Researcher: The target is a DUF1330 domain-containing protein, and the site spans helices, strands and a loop. The binder is a 92-residue minibinder.

Target sequence: MSFYMIVEPKDIIDKETYKEYTQKVLKNVEKYGGRYLTRNGEVSLIEGNWKPERLVIIEFESKDKFETWWNSPEYREIAILRERSAKVNAIVVQGI

Starting binder: NLSSEEEERVFEELKAKLQDFMADIAESYTNRFRRSSNKDQVILMFALSLDDTINHNISKFGKKLSPEKRAELRSILMAQAEKAIAELESLR

Backbone model:
């Protein structure tokens, strides 16, 4: 049913451009039916050795809704800002 | 004015950082290319992303380099971008 995108920002060489990206992408995701579940929440290690400083989780209603947003010309134009300014790890996972 | 040693360090650091970013972009666009029904658009956006990454970051973070060193860095990275685009094209 729900479809989740999980993003771990890693290496930001241009903080100003990345900040612009994060401001633009918030409204863009919401326009396409995405909902941020966490964006700047404190990350605490419970077990193991995975220690991201920051983690973003976005919920979409379905895989199709995610793909409509991800491939939209509007998002692809915004994404150029992220690509030149930061490396991220990003995955998607099918929810229950 | 940077010393010769400082300028070489700045040049190499920026080159390595941008090569790392370009590799990451290439991996992302390769994944998209394989799944896309509009492969021409993916190639266009890949080329745009590489060009933007090279020119924007050299302009913003390469100001301490001489004009000659900025041009040299751009030439090296643009040649690598052209090769990466050709490699993606070959996956059609």

Modeller: Every structure and outcome here is a computed prediction, not a measurement. Binder helix 1 runs past target D11, I13, K87, E83 and R76, while helix 2 meets target I80, R84, D14 and E16. Substitutions are always in the binder.

Researcher: What does K17->S/R32->H/N57->K do? Binder K17 and R32 form salt bridges with target D11 and E83, and binder N57 hydrogen-bonds to the backbone of target R84.

Modeller: It is predicted to weaken binding. K57 keeps the backbone bond, but S17 loses contact and H32 only grazes target W70, N71 and R76. The lost salt bridges may outweigh new contacts elsewhere.

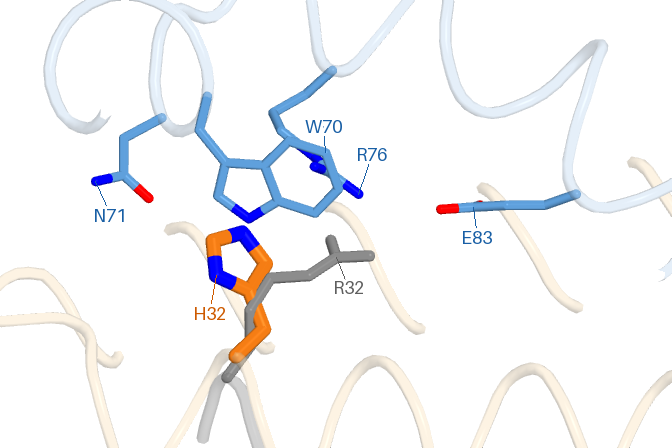
R32->H near target W70, N71, R76 and E83, with the old side chain gray, the new one orange and target residues blue. Only one of the repeated predictions is pictured each time, with dashes for its possible hydrogen bonds; the description keeps to bonds found in a majority of the models.

Researcher: And D20->L/F21->Q/L48->M? D20 pairs with target K87, F21 nestles against target D11, I13 and R84 through K87, and L48 brushes target I80.

Modeller: Predicted binding is greatly reduced. L20 and M48 make no lasting contact. Q21 keeps target I13 and hydrogen-bonds to the target backbone at E83 and A86, which probably cannot replace the ring's broad packing and the lost charge pair.

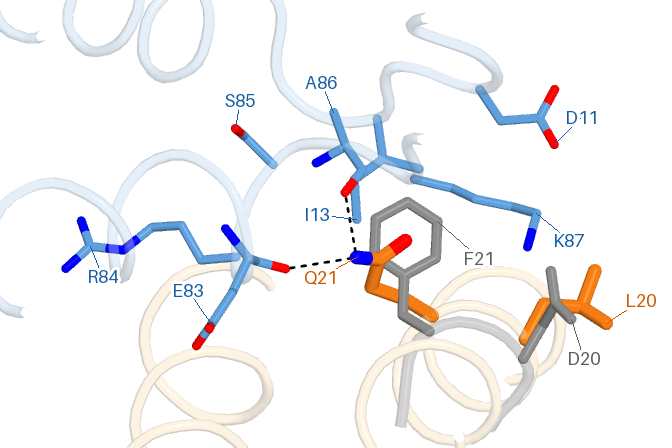
F21->Q and D20->L near target D11, I13, E83, A86 and K87.

Researcher: In D20->N/D52->E/H56->Y, the aspartates start out paired with target K87 and R84, and H56 hydrogen-bonds to target D14. What follows?

Modeller: The variant is predicted to destabilize the complex considerably. N20 hardly reaches target K87, yet E52 keeps its salt bridge and Y56 bonds to target D14 and T17. The contacts do not explain so large a loss.

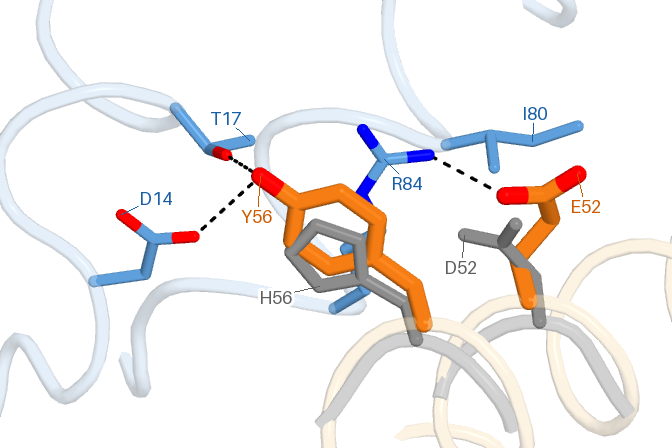
H56->Y and D52->E beside target D14, T17, I80 and R84.

Researcher: What about D52->E/T53->W, where both original residues lie against target R84?

Modeller: It is predicted to impair binding severely, and no reliable bound arrangement emerges. Tryptophan may be too bulky beside target R84, although its effect cannot be separated from that of the longer acid.

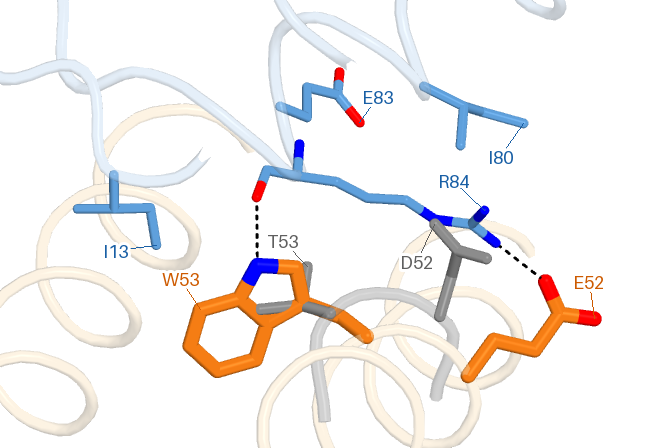
T53->W and D52->E with target I13, I80, E83 and R84.

Researcher: How does D20->Q/D24->K/F61->M fare? Both aspartates contact target K87, and F61 rests on target I13 and D14.

Modeller: Predicted binding is sharply reduced, leaving the binder's placement uncertain. Removing two acids and adding a lysine plausibly turns attraction to target K87 into repulsion.

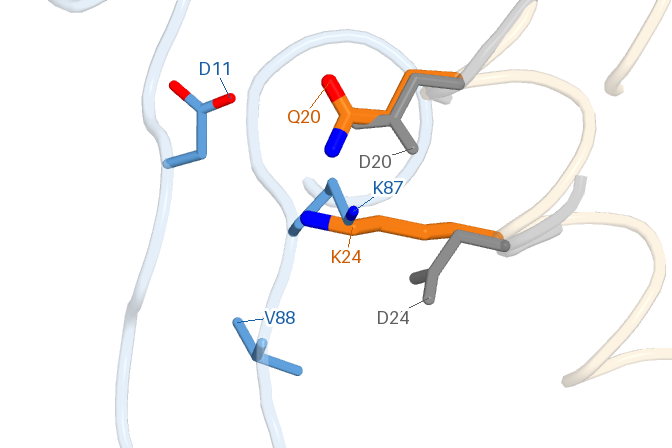
D20->Q and D24->K laid onto the earlier design's pose, near target D11, K87 and V88.

Researcher: And D20->E/R32->E? D20 pairs with target K87, while R32 pairs with target E83 and lies against the like-charged target R76.

Modeller: This is predicted to destabilize the complex. E20 preserves its salt bridge but remains close to the acidic target D11. E32 hydrogen-bonds to target W70, perhaps a poor exchange for arginine's packing and charge pair.

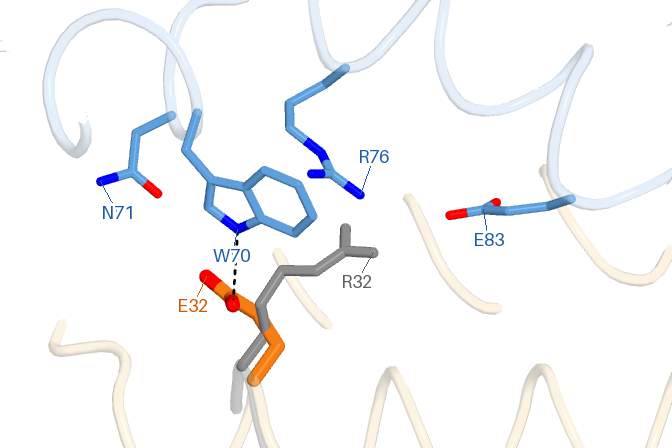
R32->E among target W70, N71, R76 and E83.

Researcher: Consider L18->F/H56->L/K60->L. L18 skims target I13, H56 bonds to target D14, and K60 forms salt bridges with target D14 and E16.

Modeller: The combination is predicted to weaken binding greatly, with no dependable docking. Leucines cannot supply those polar interactions, so the target's acidic patch probably loses its partners.

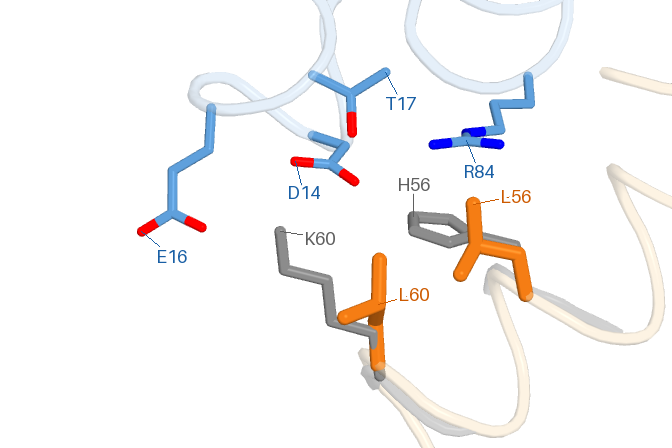
H56->L and K60->L overlaid on the earlier pose, with target D14, E16, T17 and R84.

Researcher: What of R32->W/K83->E? R32 contacts target R76 and E83, whereas the binder's own K83, on helix 3, has no stable target contact.

Modeller: Predicted binding is improved, and this replaces the start as the best design so far. W32 lies against target W70 and R76 and hydrogen-bonds to target N71. Binder Y29 gains a bond to target R76, and binder Q41 to the backbone of target N71. Binder E83 makes no contact, so the likelier cause is the indole, which offers broad packing without charge repulsion, though no variant isolates it. Both substitutions carry forward.

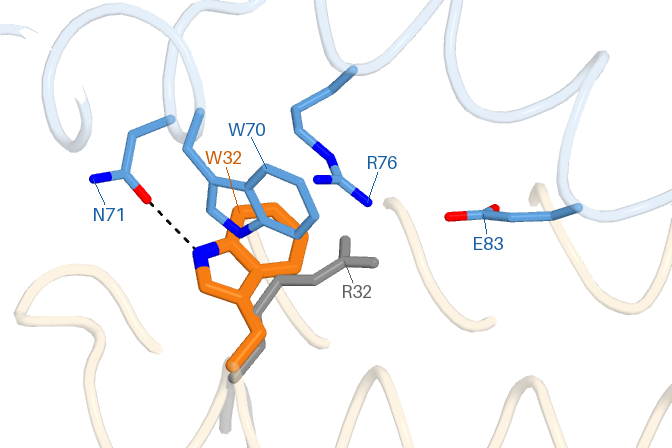
R32->W among target W70, N71, R76 and E83.

Researcher: On that background, what does I25->S/S49->A do? I25 leans on target E83, and S49 hydrogen-bonds to it.

Modeller: It is predicted to destabilize the complex markedly. S25 loses contact, and A49 only brushes target I80 and E83. Shrinking both side chains probably deprives that glutamate of both cover and a hydroxyl partner.

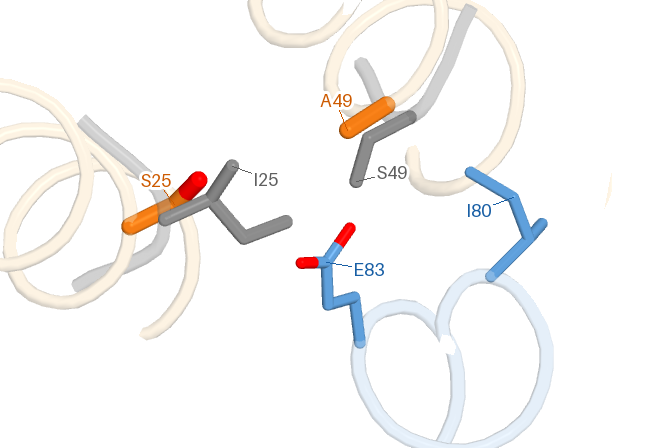
S49->A and I25->S beside target I80 and E83.

Researcher: And F21->M/S36->L/F61->K? F21 sits between target I13 and the stretch around A86, loop residue S36 has no regular partner, and F61 covers target I13 and D14.

Modeller: Predicted binding is far lower, and the binder finds no convincing position. Losing both aromatic rings near target I13 is a plausible cause.

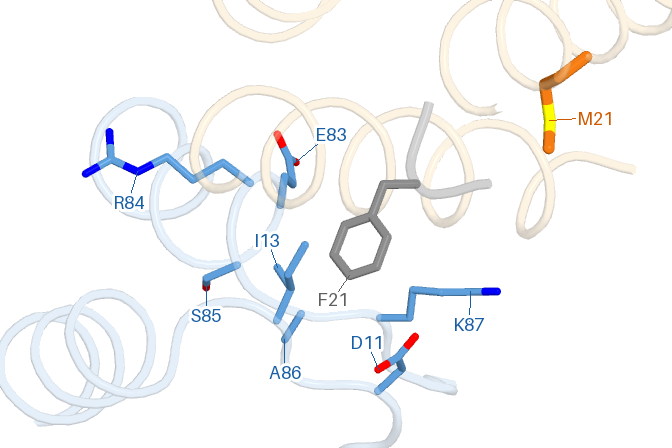
F21->M placed on the earlier pose, near target D11, I13 and E83 through K87.

Researcher: What happens with F21->H/D52->R? F21 occupies that same patch, and D52 touches target I80 while pairing with target R84.

Modeller: The pair is predicted to impair binding. H21 retains target I13, A86 and K87 and bonds to the backbone of target E83. R52 still meets target I80 but brings positive charge beside target R84. Repulsion and reduced ring packing may both contribute.

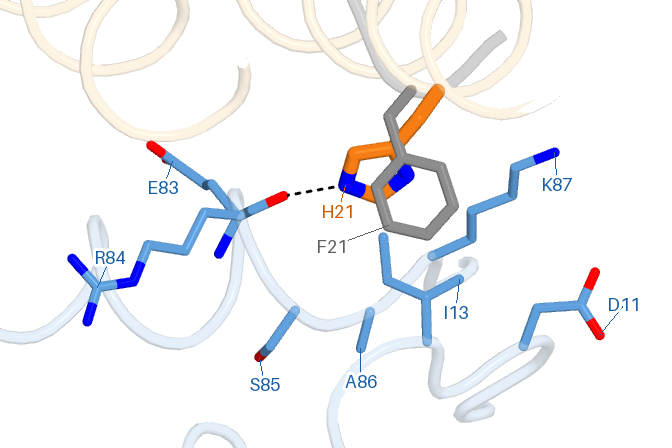
F21->H near target I13, E83, A86 and K87.

Researcher: How about R35->H/F61->Y? R35 currently forms a salt bridge with target E67, and F61 contacts target I13 and D14.

Modeller: Predicted binding is reduced. Y61 stays on target D14 and hydrogen-bonds to the backbone of target I13, but H35 disengages and binder W32 loses target W70. The cost may lie around position 35, though tyrosine could share it.

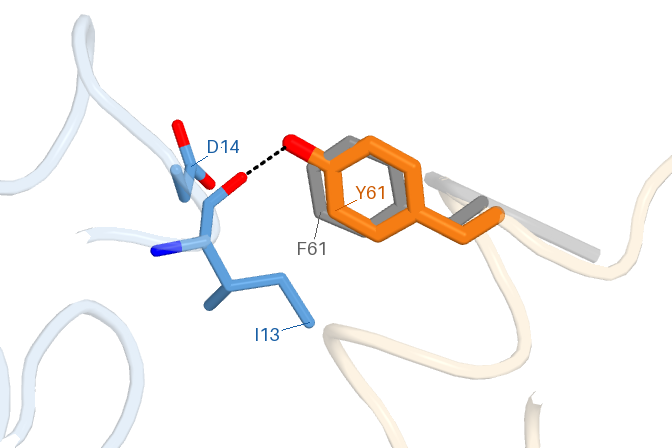
F61->Y beside target I13 and D14.

Researcher: And V10->L/K17->L/I25->R? V10 has no lasting contact, K17 pairs with target D11 and touches target I13, and I25 rests against target E83.

Modeller: This is predicted to strengthen binding, so all three join the best design so far. L10 stays out of contact, and L17 keeps target I13 while giving up the salt bridge. R25 still lies along target E83 and adds a hydrogen bond to its backbone. Binder H56 gains a bond to target R84, and binder D20 no longer sits close to target D11. Added bonds and less repulsion may explain the gain, but no single substitution can be credited.

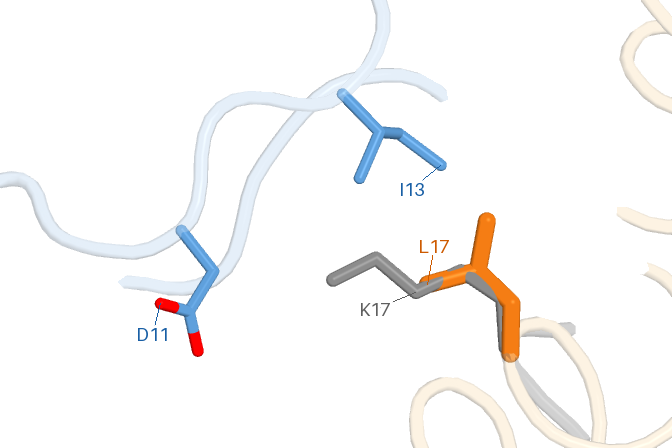
K17->L beside target D11 and I13.

Researcher: From there, what does Q41->E/N57->F do? Both amides hydrogen-bond to the target backbone, at N71 and R84 respectively.

Modeller: It is predicted to weaken binding. Both bonds disappear: E41 loses contact, and F57 settles against target I13, which binder L17 no longer touches. Neither new side chain normally donates a hydrogen bond, which probably matters here.

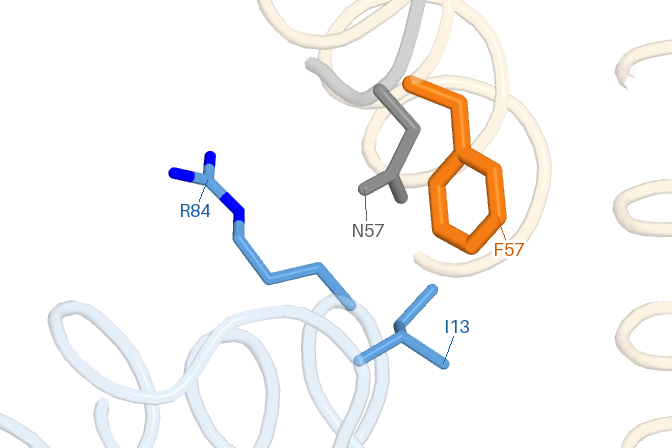
N57->F near target I13 and R84.

Researcher: What about F21->W/D24->E/H56->Q? F21 now contacts target I13 and S85 through K87, D24 touches target K87, and H56 bonds to target D14 and R84.

Modeller: Predicted binding is greatly reduced. W21 adds contact with target R84 and E24 pairs with target K87, but Q56 merely rests on target R84. Histidine's lost bonds, or strain from the larger ring, may outweigh those additions.

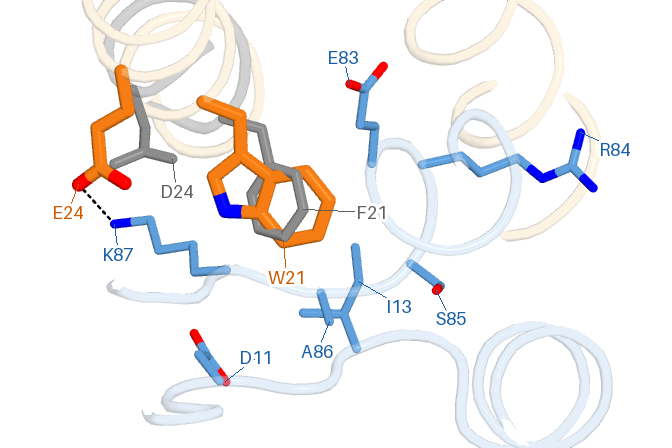
F21->W and D24->E near target I13 and E83 through K87.

Researcher: And F21->H/R25->Q/R35->Q? F21 has those same neighbors, R25 bonds to the backbone of target E83, and R35 now just skims target W70.

Modeller: The variant is predicted to destabilize the complex. H21 bonds to the backbone of target E83 but loses target S85 and K87. Q25 scarcely reaches target E83, Q35 makes no contact, and binder W32 loses its bond to target N71. Looser packing along helix 1 is a likely reason.

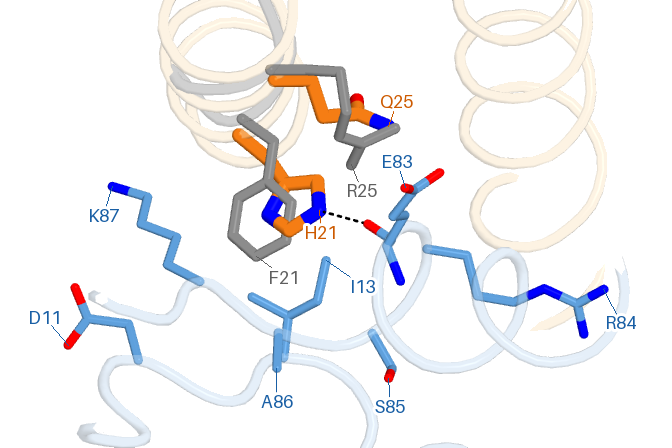
F21->H and R25->Q near target I13 and E83 through K87.

Researcher: What does H56->M/K60->Y do? H56 bonds to target D14 and R84, and K60 pairs with target D14 and E16.

Modeller: It is predicted to impair binding severely, and no trustworthy bound structure results. As with the leucines at these positions, the target's acids probably lack suitable partners.

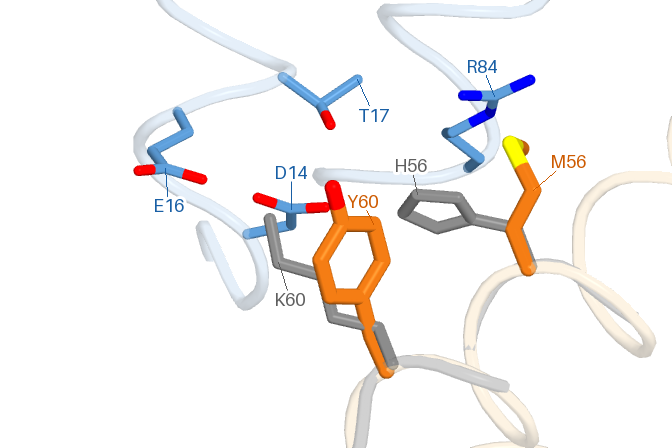
H56->M and K60->Y superimposed on the earlier pose, with target D14, E16, T17 and R84.

Researcher: Which design is best overall?

Modeller: The one carrying V10->L/K17->L/I25->R/R32->W/K83->E. Its predicted binding is greatly improved over the start, and its interface is modelled with confidence.

Final binder: NLSSEEEERLFEELKALLQDFMADRAESYTNWFRRSSNKDQVILMFALSLDDTINHNISKFGKKLSPEKRAELRSILMAQAEEAIAELESLR

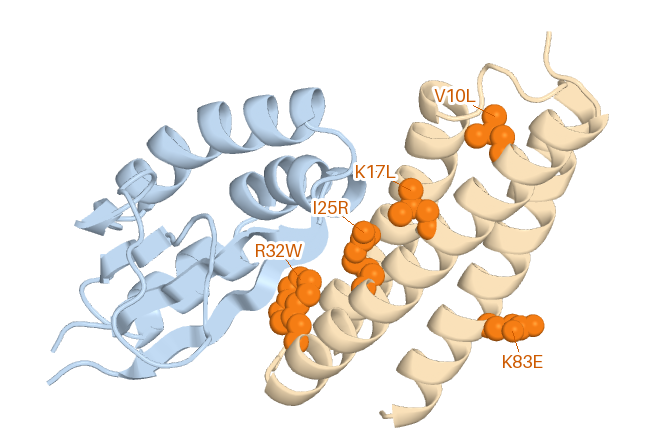
The final complex, with the target pale blue, the binder pale orange and side chains that differ from the start as orange spheres.

Researcher: What does this target want from a binder?

Modeller: On helix 1, the predictions favor phenylalanine at 21 against target I13 and S85 through K87, leucine nearby at 17, and tryptophan at 32 against target W70 and R76. They favor aspartates at 20 and 24 beside target K87, and hydrogen-bond donors around target E83, supplied by binder R25, Y29 and, from helix 2, S49.

Elsewhere on helix 2, they favor amides at 41 and 57 for the target backbone, aspartate at 52 for target R84, and histidine at 56, lysine at 60 and phenylalanine at 61 around target D14.

They disfavor positive charge at 24 or 52, hydrophobic replacements at 56 and 60, smaller side chains at 25 and 49, and possibly bulk at 53. Every variant replacing binder F21 has reduced predicted binding. Because the substitutions come in groups, each preference for a single position remains an inference.